The binder covers a mixed surface on a helix-turn-helix domain-containing protein from Streptosporangiaceae: the face of a helix, the acidic loop that follows it, and a nonpolar stretch running onto neighbouring strands.

Target sequence: MWREETTVNATLRLRKDELAKHRVRAGLKTEGDLAAAMGADRGTVNRVMRGRAKPSQDFIASLMAALNDDVAFGDIWEVIPADSGESHR

Starting antibody Fv: VH: EVQLVESGGGLVQPGGSLRLSCAASGFTVSDYRMHWVRQAPGKGLEWVASIRSKSGRTSYADSVKGRFTISADTSKNTAYLQMNSLRAEDTAVYYCARNGEKDRKTYTGFLAYWGQGTLVTVSS VL: DIQMTQSPSSLSASVGDRVTITCRASQSIVFVLAWYQQKPGKAPKLLIYSADTLQSGVPSRFSGSRSGTDFTLTISSLQPEDFATYYCQQYFSRPYTFGQGTKVEIK

Modelled complex:
Amino acid sequence: MWREETTVNATLRLRKDELAKHRVRAGLKTEGDLAAAMGADRGTVNRVMRGRAKPSQDFIASLMAALNDDVAFGDIWEVIPADSGESHR
Amino acid sequence: EVQLVESGGGLVQPGGSLRLSCAASGFTVSDYRMHWVRQAPGKGLEWVASIRSKSGRTSYADSVKGRFTISADTSKNTAYLQMNSLRAEDTAVYYCARNGEKDRKTYTGFLAYWGQGTLVTVSS
Amino acid sequence: DIQMTQSPSSLSASVGDRVTITCRASQSIVFVLAWYQQKPGKAPKLLIYSADTLQSGVPSRFSGSRSGTDFTLTISSLQPEDFATYYCQQYFSRPYTFGQGTKVEIK
């Protein structure tokens, strides 16, 4: 079972350019292809890719599994320090 | 049952070369990431290299980059570490390791299975 | 590179004692940390992955926890077969670095 603590101490940000590169390598050219490989709802994938929803731990795990084991966690995810007064965009 | 058996270690002079083998059984090498991890006598563990043989993607620690090459032969279900330009600091027991089982709910980049190691000694 | 700092470097304890070993990451690795046990002359053995998930076949006296960048391995009641060196390892980003190890000696 995943544990989620990102909202307390740190936030994970998706490295979109790296993800795009690795999706092509995995044969997942559309967001629909990605959603199918993840076993995830297409709407959820769309919202996370657009920055409109925070990724759950299940989303993160299924994304890493769909990318074929040859990426490290930090290749796809950037750890952002907890907000210390900076505004989000 | 998953098994990894390393071979090819031995005594070699500085500047020399050696090829290590990791014979795998109980799984197909092309389905997983394979790793080499080394341990100098009396010291801790150091990750050396990894390969995802299905894609051919490789990664190396800076300490071995340019000198070591990880590869795999899927027909023999075996991973290899070609070590060139060996130095005294490369003296270690070399372990072969495999990542964890795939699970859509678990990132499996940890090293679930290990061989028993093969000793490489680099000395004049 | 991400540095993993273990403490203590060694400890002695009696059978039945509660033992804790800590590992600090030099930057956030979320929960992407494993613990290994290595007995003399043997290969490492995976105990815990994802900071707190017990590998199959590992006795339930082993547990892991995380607080920020601090990770803890706990042996709730030390047994004679737990004499070993313990390593943490981050697998968040390459190179996948290990802590320097903690040697546990049984009195």

Structures and outcomes alike are computed, with every effect on binding judged from a model's rating of the predicted interface rather than measured. Numbering is sequential along each chain. Antibody residues are marked heavy or light, and unmarked residues belong to the target. Each design is built on the incumbent, the best so far, and compared with it.

The first design makes the swap heavy Y107->F in CDR-H3, and the predicted effect is negative. The tyrosine lies against M64, A72 and F73 and hydrogen-bonds to the backbone of V71 and F73. Phenylalanine loses those bonds and trades A72 for I60 as the pose shifts. In this setting the hydroxyl seems to help hold the loop in register.

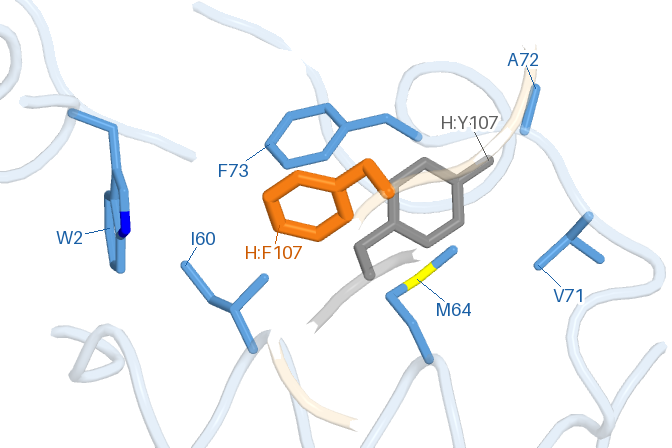
Heavy Y107->F near the target's M64, V71, A72 and F73, with the old side chain gray, the new one orange and target residues blue. Only one of the repeated predictions is pictured each time, with dashes for its possible hydrogen bonds; some don't hold up in repeat predictions, and the text doesn't count them.

Heavy R33->D + heavy S55->T has a strongly negative predicted effect. The original residues, in CDR-H1 and CDR-H2, both hydrogen-bond to D70, the arginine through that residue's backbone. After the swaps, the model cannot place the antibody reliably. A carboxylate facing an acidic loop is a plausible cause, though the swaps are not separated.

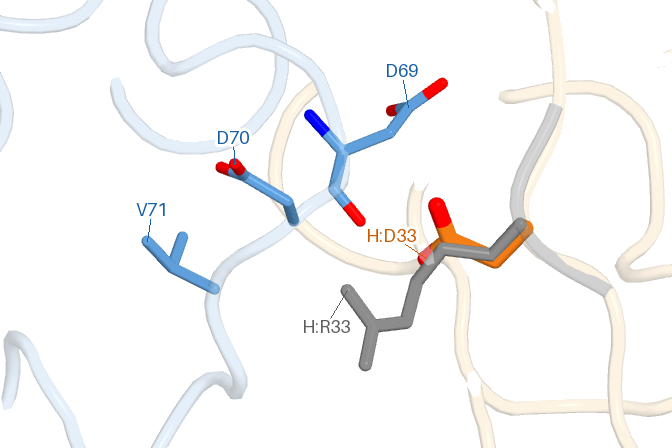
Heavy R33->D, laid onto the earlier design's pose, beside the target's D69, D70 and V71.

With heavy G109->Q, the predicted effect is positive. This CDR-H3 glycine makes no steady contact, whereas glutamine reaches out to hydrogen-bond with D69. A neutral amide suits the acidic loop, and the gain apparently outweighs a lost bond between heavy R57 and the D70 backbone. This design becomes the incumbent.

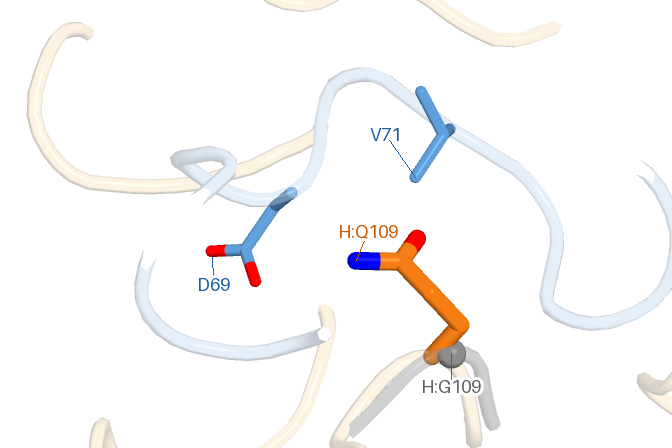
Heavy G109->Q with the target's D69 and V71.

Heavy R57->I + heavy Y107->F gives a positive predicted effect. In CDR-H2, heavy R57 forms a salt bridge with D70 but also sits near the like-charged R25; isoleucine touches both without the charge. Heavy F107 again gives up the tyrosine's hydrogen bonds, yet now stays against M64, A72 and F73, while heavy Q109 switches to the backbone of D69 and V71. The glutamine may supply the anchoring that the hydroxyl once gave, and relief of repulsion may help, but neither swap can claim the gain alone. Both are carried forward.

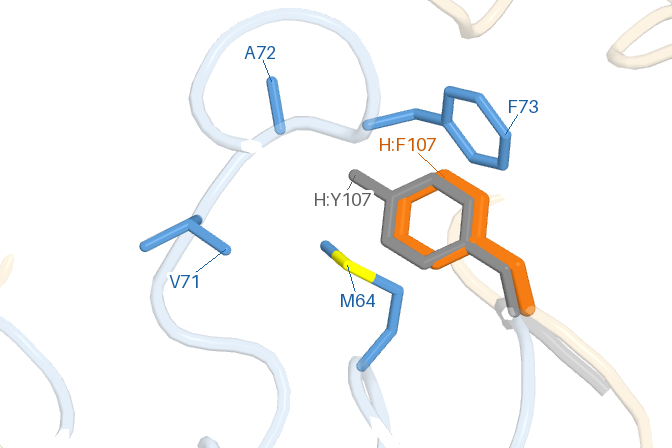
Heavy Y107->F among the target's M64, V71, A72 and F73.

For heavy R52->S + light F92->N, the predicted effect is negative. Heavy R52 in CDR-H2 bonds to the N68 backbone and forms a salt bridge with D70, while serine offers only a hydrogen bond to D70. In CDR-L3, asparagine keeps the main-chain pairing of light F92 with F73 and G74 and adds a bond to G74, but loses the ring's packing against these residues and V79. Small polar groups seem poor substitutes for the charge, the ring, or both.

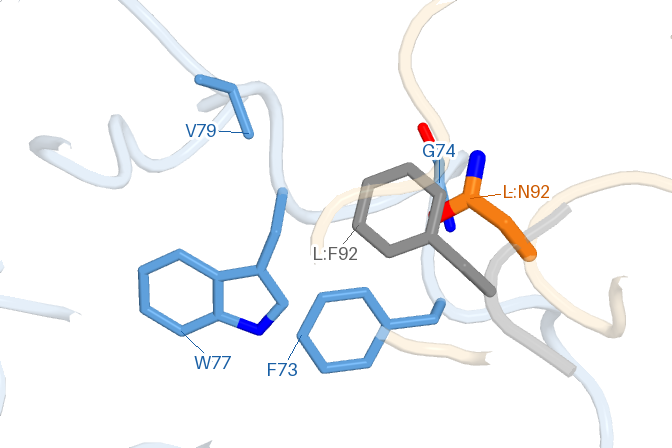
Light F92->N beside the target's F73, G74, W77 and V79.

The predicted effect of heavy T106->V is neutral. Threonine at this CDR-H3 position only grazes A61, and the similarly shaped valine grazes A61 and A65. So marginal a contact probably leaves little to gain or lose, and the incumbent stays.

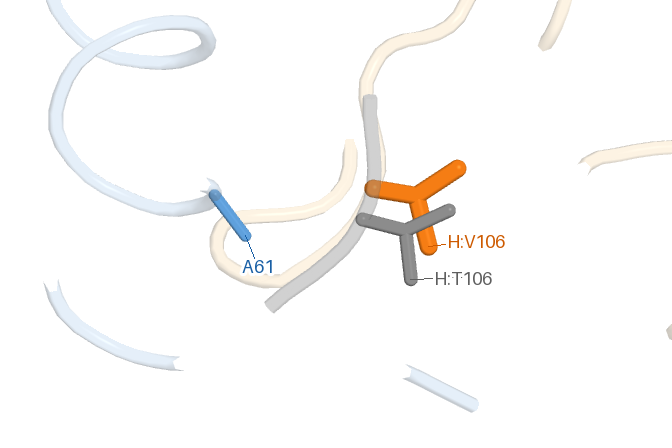
Heavy T106->V next to the target's A61.

Light F92->L has a large negative predicted effect. Leucine preserves the main-chain pairing and still meets F73, but no longer covers G74 or V79, and light S28 also leaves V79. Since asparagine likewise loses that coverage, the position appears to need the breadth of a flat ring, beyond mere hydrophobicity.

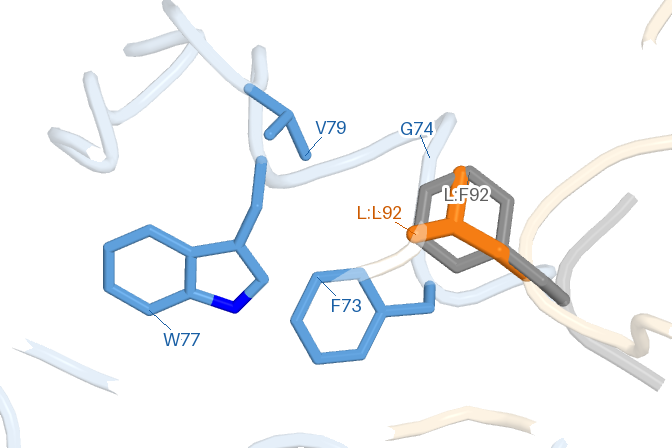
Light F92->L with the target's F73, G74, W77 and V79.

Light Y91->R + light R94->K, both in CDR-L3, produces a sharply negative predicted effect. Light Y91 has no steady contact, and the arginine replacing it only brushes A72 and F73. Light R94 rests against A72 and forms a salt bridge with D75; lysine instead bonds to the D70 backbone. Heavy S55 also loses its bond to D70. A new charge beside nonpolar residues could be costly, but the swaps' shares are unresolved.

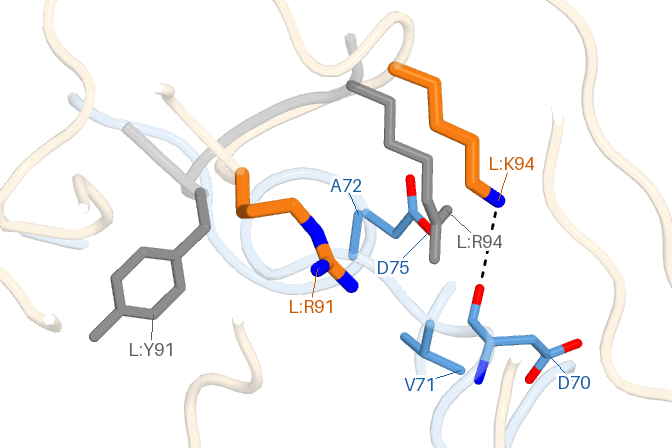
Light Y91->R + light R94->K near the target's D70, V71, A72 and D75.

When heavy G100->P + heavy T106->V is applied to CDR-H3, the predicted effect is positive. Heavy position 100 has no steady contact before or after, and heavy position 106 still just skims A61. Elsewhere, heavy R52 leaves N68 and gains a salt bridge with D69, and heavy K102 gains a bond to the A65 backbone. Valine alone was neutral, which points to the proline, by itself or with the valine, perhaps because it stiffens the loop in a useful shape. Both swaps enter the incumbent.

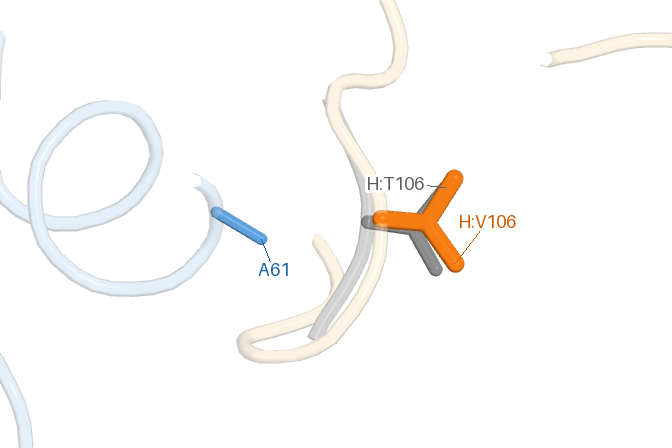
Heavy T106->V beside the target's A61.

On its own, heavy R33->T has a strongly negative predicted effect. Arginine lies against D70, which the shorter threonine hardly reaches. Bonds from heavy R104 to the A37 backbone and from heavy Q109 to the V71 backbone also disappear. Length and positive charge here probably help seat the antibody on the acidic loop.

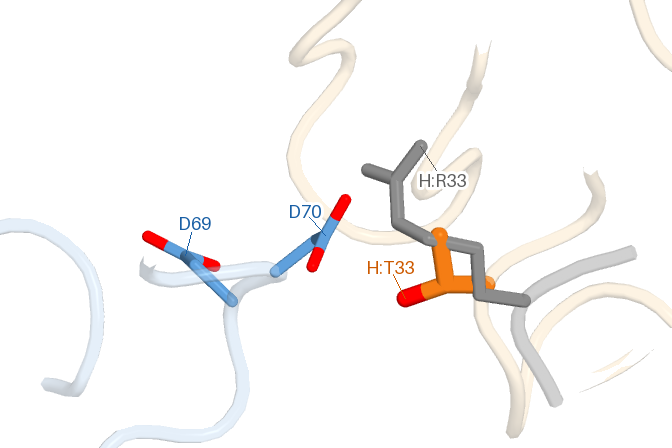
Heavy R33->T facing the target's D69 and D70.

The predicted effect is also steeply negative for heavy F107->W + light F31->V. Tryptophan keeps M64, A72 and F73 and adds V71, but in CDR-L1 the valine loses the contact that light F31 makes with F73. Heavy R104 lets go of M38 and S62 as well. The larger ring may displace its loop, or uncovering F73 may be the main cost.

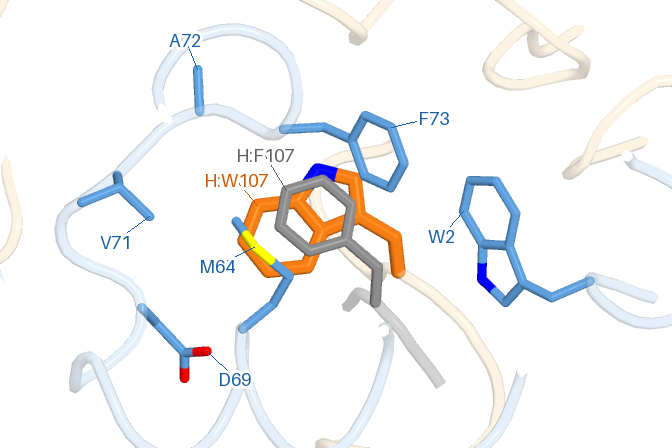
Heavy F107->W among the target's M64, V71, A72 and F73.

Heavy K102->Y + heavy F107->M yields a negative predicted effect. The CDR-H3 lysine bonds to the backbone of A65 and L67 at the helix end, where exposed carbonyls suit a positive charge. Tyrosine turns to D69, and heavy R52 loses its salt bridge there. Methionine keeps M64 and F73 but leaves A72 for Q57, I60 and A61. Wider contact evidently fails to compensate, although either swap could be responsible.

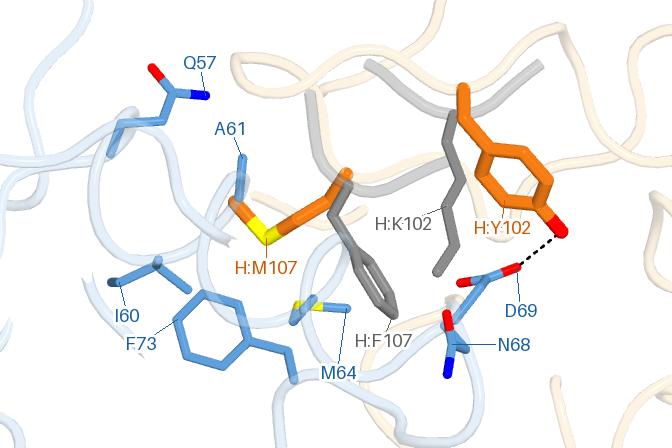
Heavy K102->Y + heavy F107->M with the target's I60, A61, M64, D69 and F73.

In CDR-L1, light V30->L + light F31->L has a large negative predicted effect. Light L30 retains the valine's contacts with L12 and V79 and adds F73, while light L31 abandons F73 for W2 and T6. Heavy R52 also loses its hold on D69 and D70. Both replacements of light F31 take it off F73, suggesting that the ring matters, though neither comes alone.

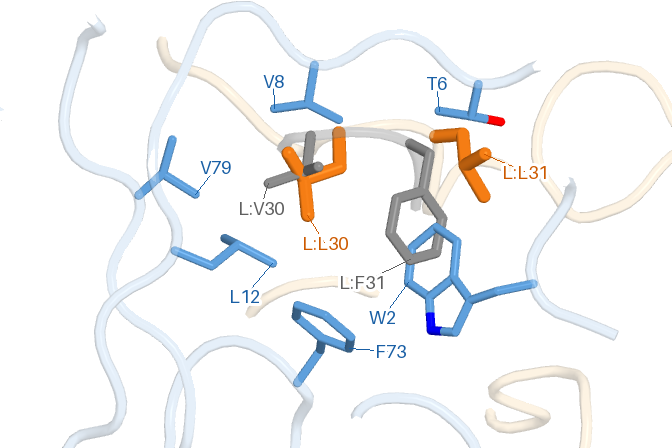
Light V30->L + light F31->L near the target's W2, T6, L12, F73 and V79.

With heavy S53->T + heavy V106->I, the predicted effect is negative. Neither residue at heavy position 53 in CDR-H2 makes steady contact, and isoleucine grazes A61 just as valine does. These contacts do not explain the result. The added bulk may act indirectly, since heavy R52 loses its salt bridge and heavy K102 its backbone bonds.

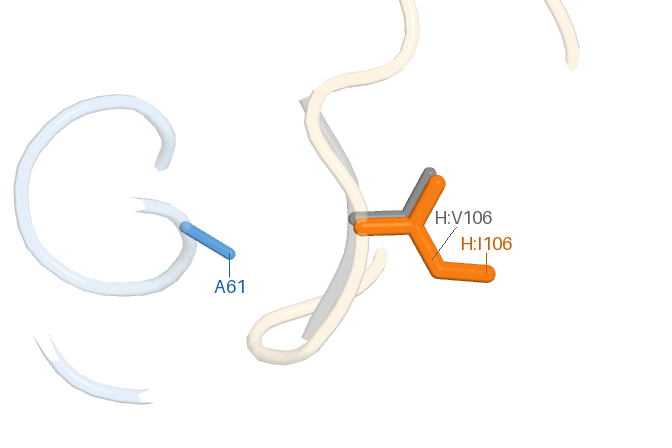
Heavy V106->I next to the target's A61.

Heavy I57->S + heavy D103->S has a negligible predicted effect. Serine touches D70 as isoleucine does, and heavy position 103 in CDR-H3 stays at the fringe of A61 and A65. Heavy N99 gains a bond to D69 as heavy R52 and heavy Q109 lose theirs. Neither swapped position appears demanding, and the incumbent is retained.

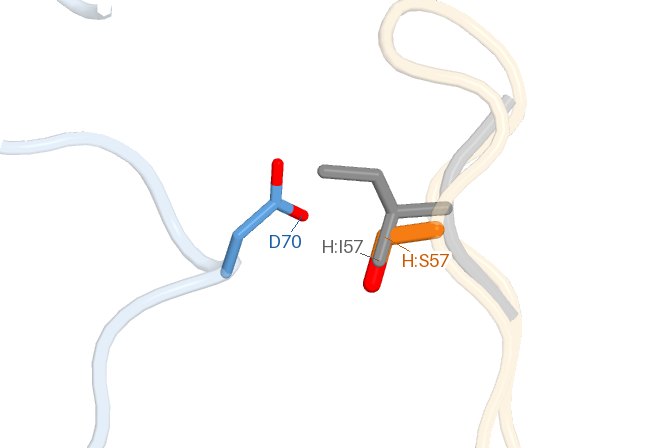
Heavy I57->S beside the target's D70.

For heavy R104->F, the predicted effect is strongly negative. This CDR-H3 arginine bonds to the A37 backbone, lies along M38 and S62, and pairs its main chain with S62. With phenylalanine, no dependable binding arrangement emerges. A rigid ring cannot donate the side-chain hydrogen bond, and probably fits poorly where a long, flexible cation reaches across the helices.

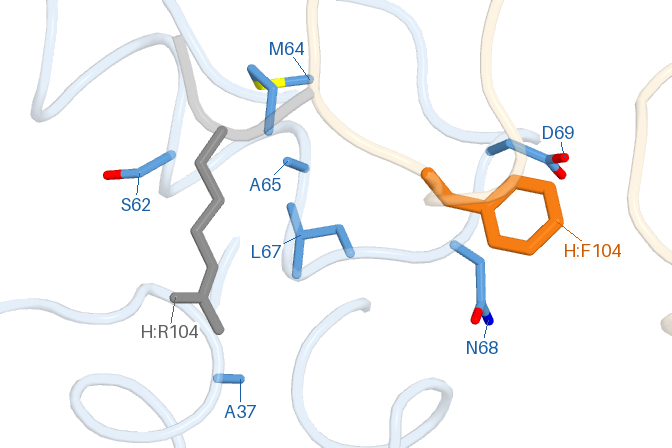
Heavy R104->F, laid onto the earlier design's pose, near the target's A37, S62 and A65.

Light S28->D + light R94->V is neutral in its predicted effect. Aspartate in CDR-L1 touches V79 as serine does. Light R94, which in this incumbent contacts D70 and bonds to its backbone, gives way to a valine that just brushes A72. Heavy R33 picks up bonds to the D69 and D70 backbone, possibly compensating. The light-chain arginine thus looks dispensable here, but neither swap is kept.

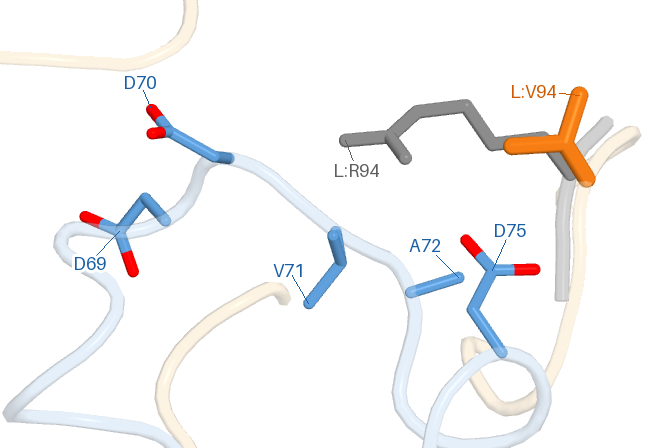
Light R94->V near the target's D70, A72 and D75.

Heavy R33->T + heavy Q109->Y has a negative predicted effect. Threonine again gives up close contact with D70. Tyrosine keeps the glutamine's bonds to the D69 and V71 backbone, adds one to the D70 backbone, and lies against D69 and V71. The setback is smaller than with the threonine alone, so tyrosine may partly repair the hold on this loop.

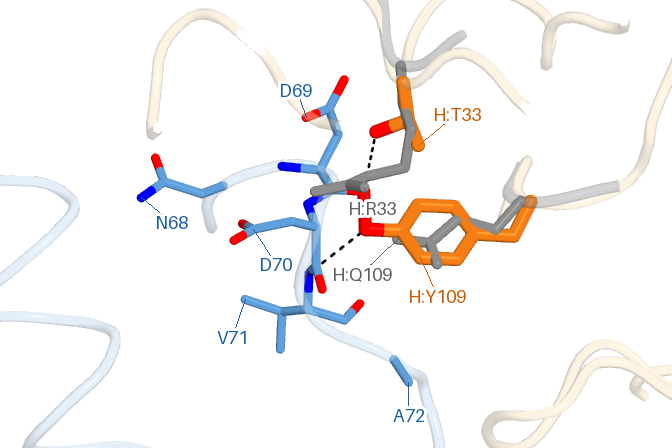
Heavy R33->T + heavy Q109->Y with the target's D69, D70, V71 and A72.

The best design overall carries heavy R57->I + heavy G100->P + heavy T106->V + heavy Y107->F + heavy G109->Q. Its interface is modelled with confidence, and its predicted binding is far better than that of the starting antibody.

Its sequence: VH: EVQLVESGGGLVQPGGSLRLSCAASGFTVSDYRMHWVRQAPGKGLEWVASIRSKSGITSYADSVKGRFTISADTSKNTAYLQMNSLRAEDTAVYYCARNPEKDRKVFTQFLAYWGQGTLVTVSS VL: DIQMTQSPSSLSASVGDRVTITCRASQSIVFVLAWYQQKPGKAPKLLIYSADTLQSGVPSRFSGSRSGTDFTLTISSLQPEDFATYYCQQYFSRPYTFGQGTKVEIK

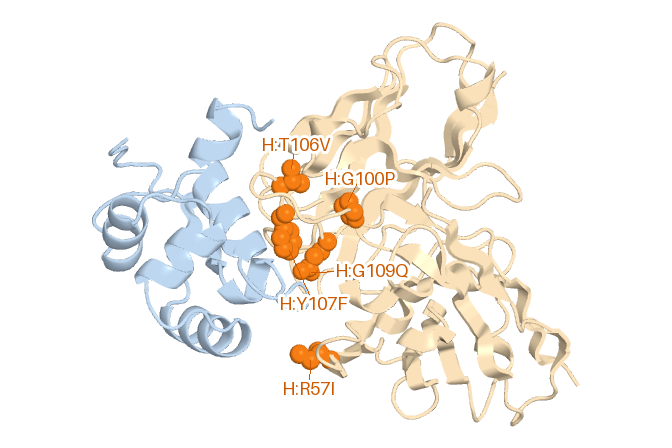
The whole final complex, with the target pale blue, the binder pale orange and side chains that differ from the start as orange spheres.

On this target, the predictions favor positive charges and hydrogen-bond donors around the acidic loop and helix ends: heavy R33 and heavy R52 at D69 and D70, heavy Q109 along the D69 and V71 backbone, heavy R104 reaching A37 and S62, and probably heavy K102 at A65 and L67. Around F73 they favor aromatic rings, most clearly light F92, which extends over G74 and V79, along with light F31 and heavy F107. The last of these succeeds only in company with heavy Q109 and heavy I57. Proline at heavy position 100 seems to help from outside the contact surface, while heavy positions 57 and 103 and light positions 28 and 94 allow some latitude. The predictions argue against a short or acidic residue at heavy position 33, a phenylalanine at heavy position 104, and smaller, nonaromatic replacements for the rings around F73.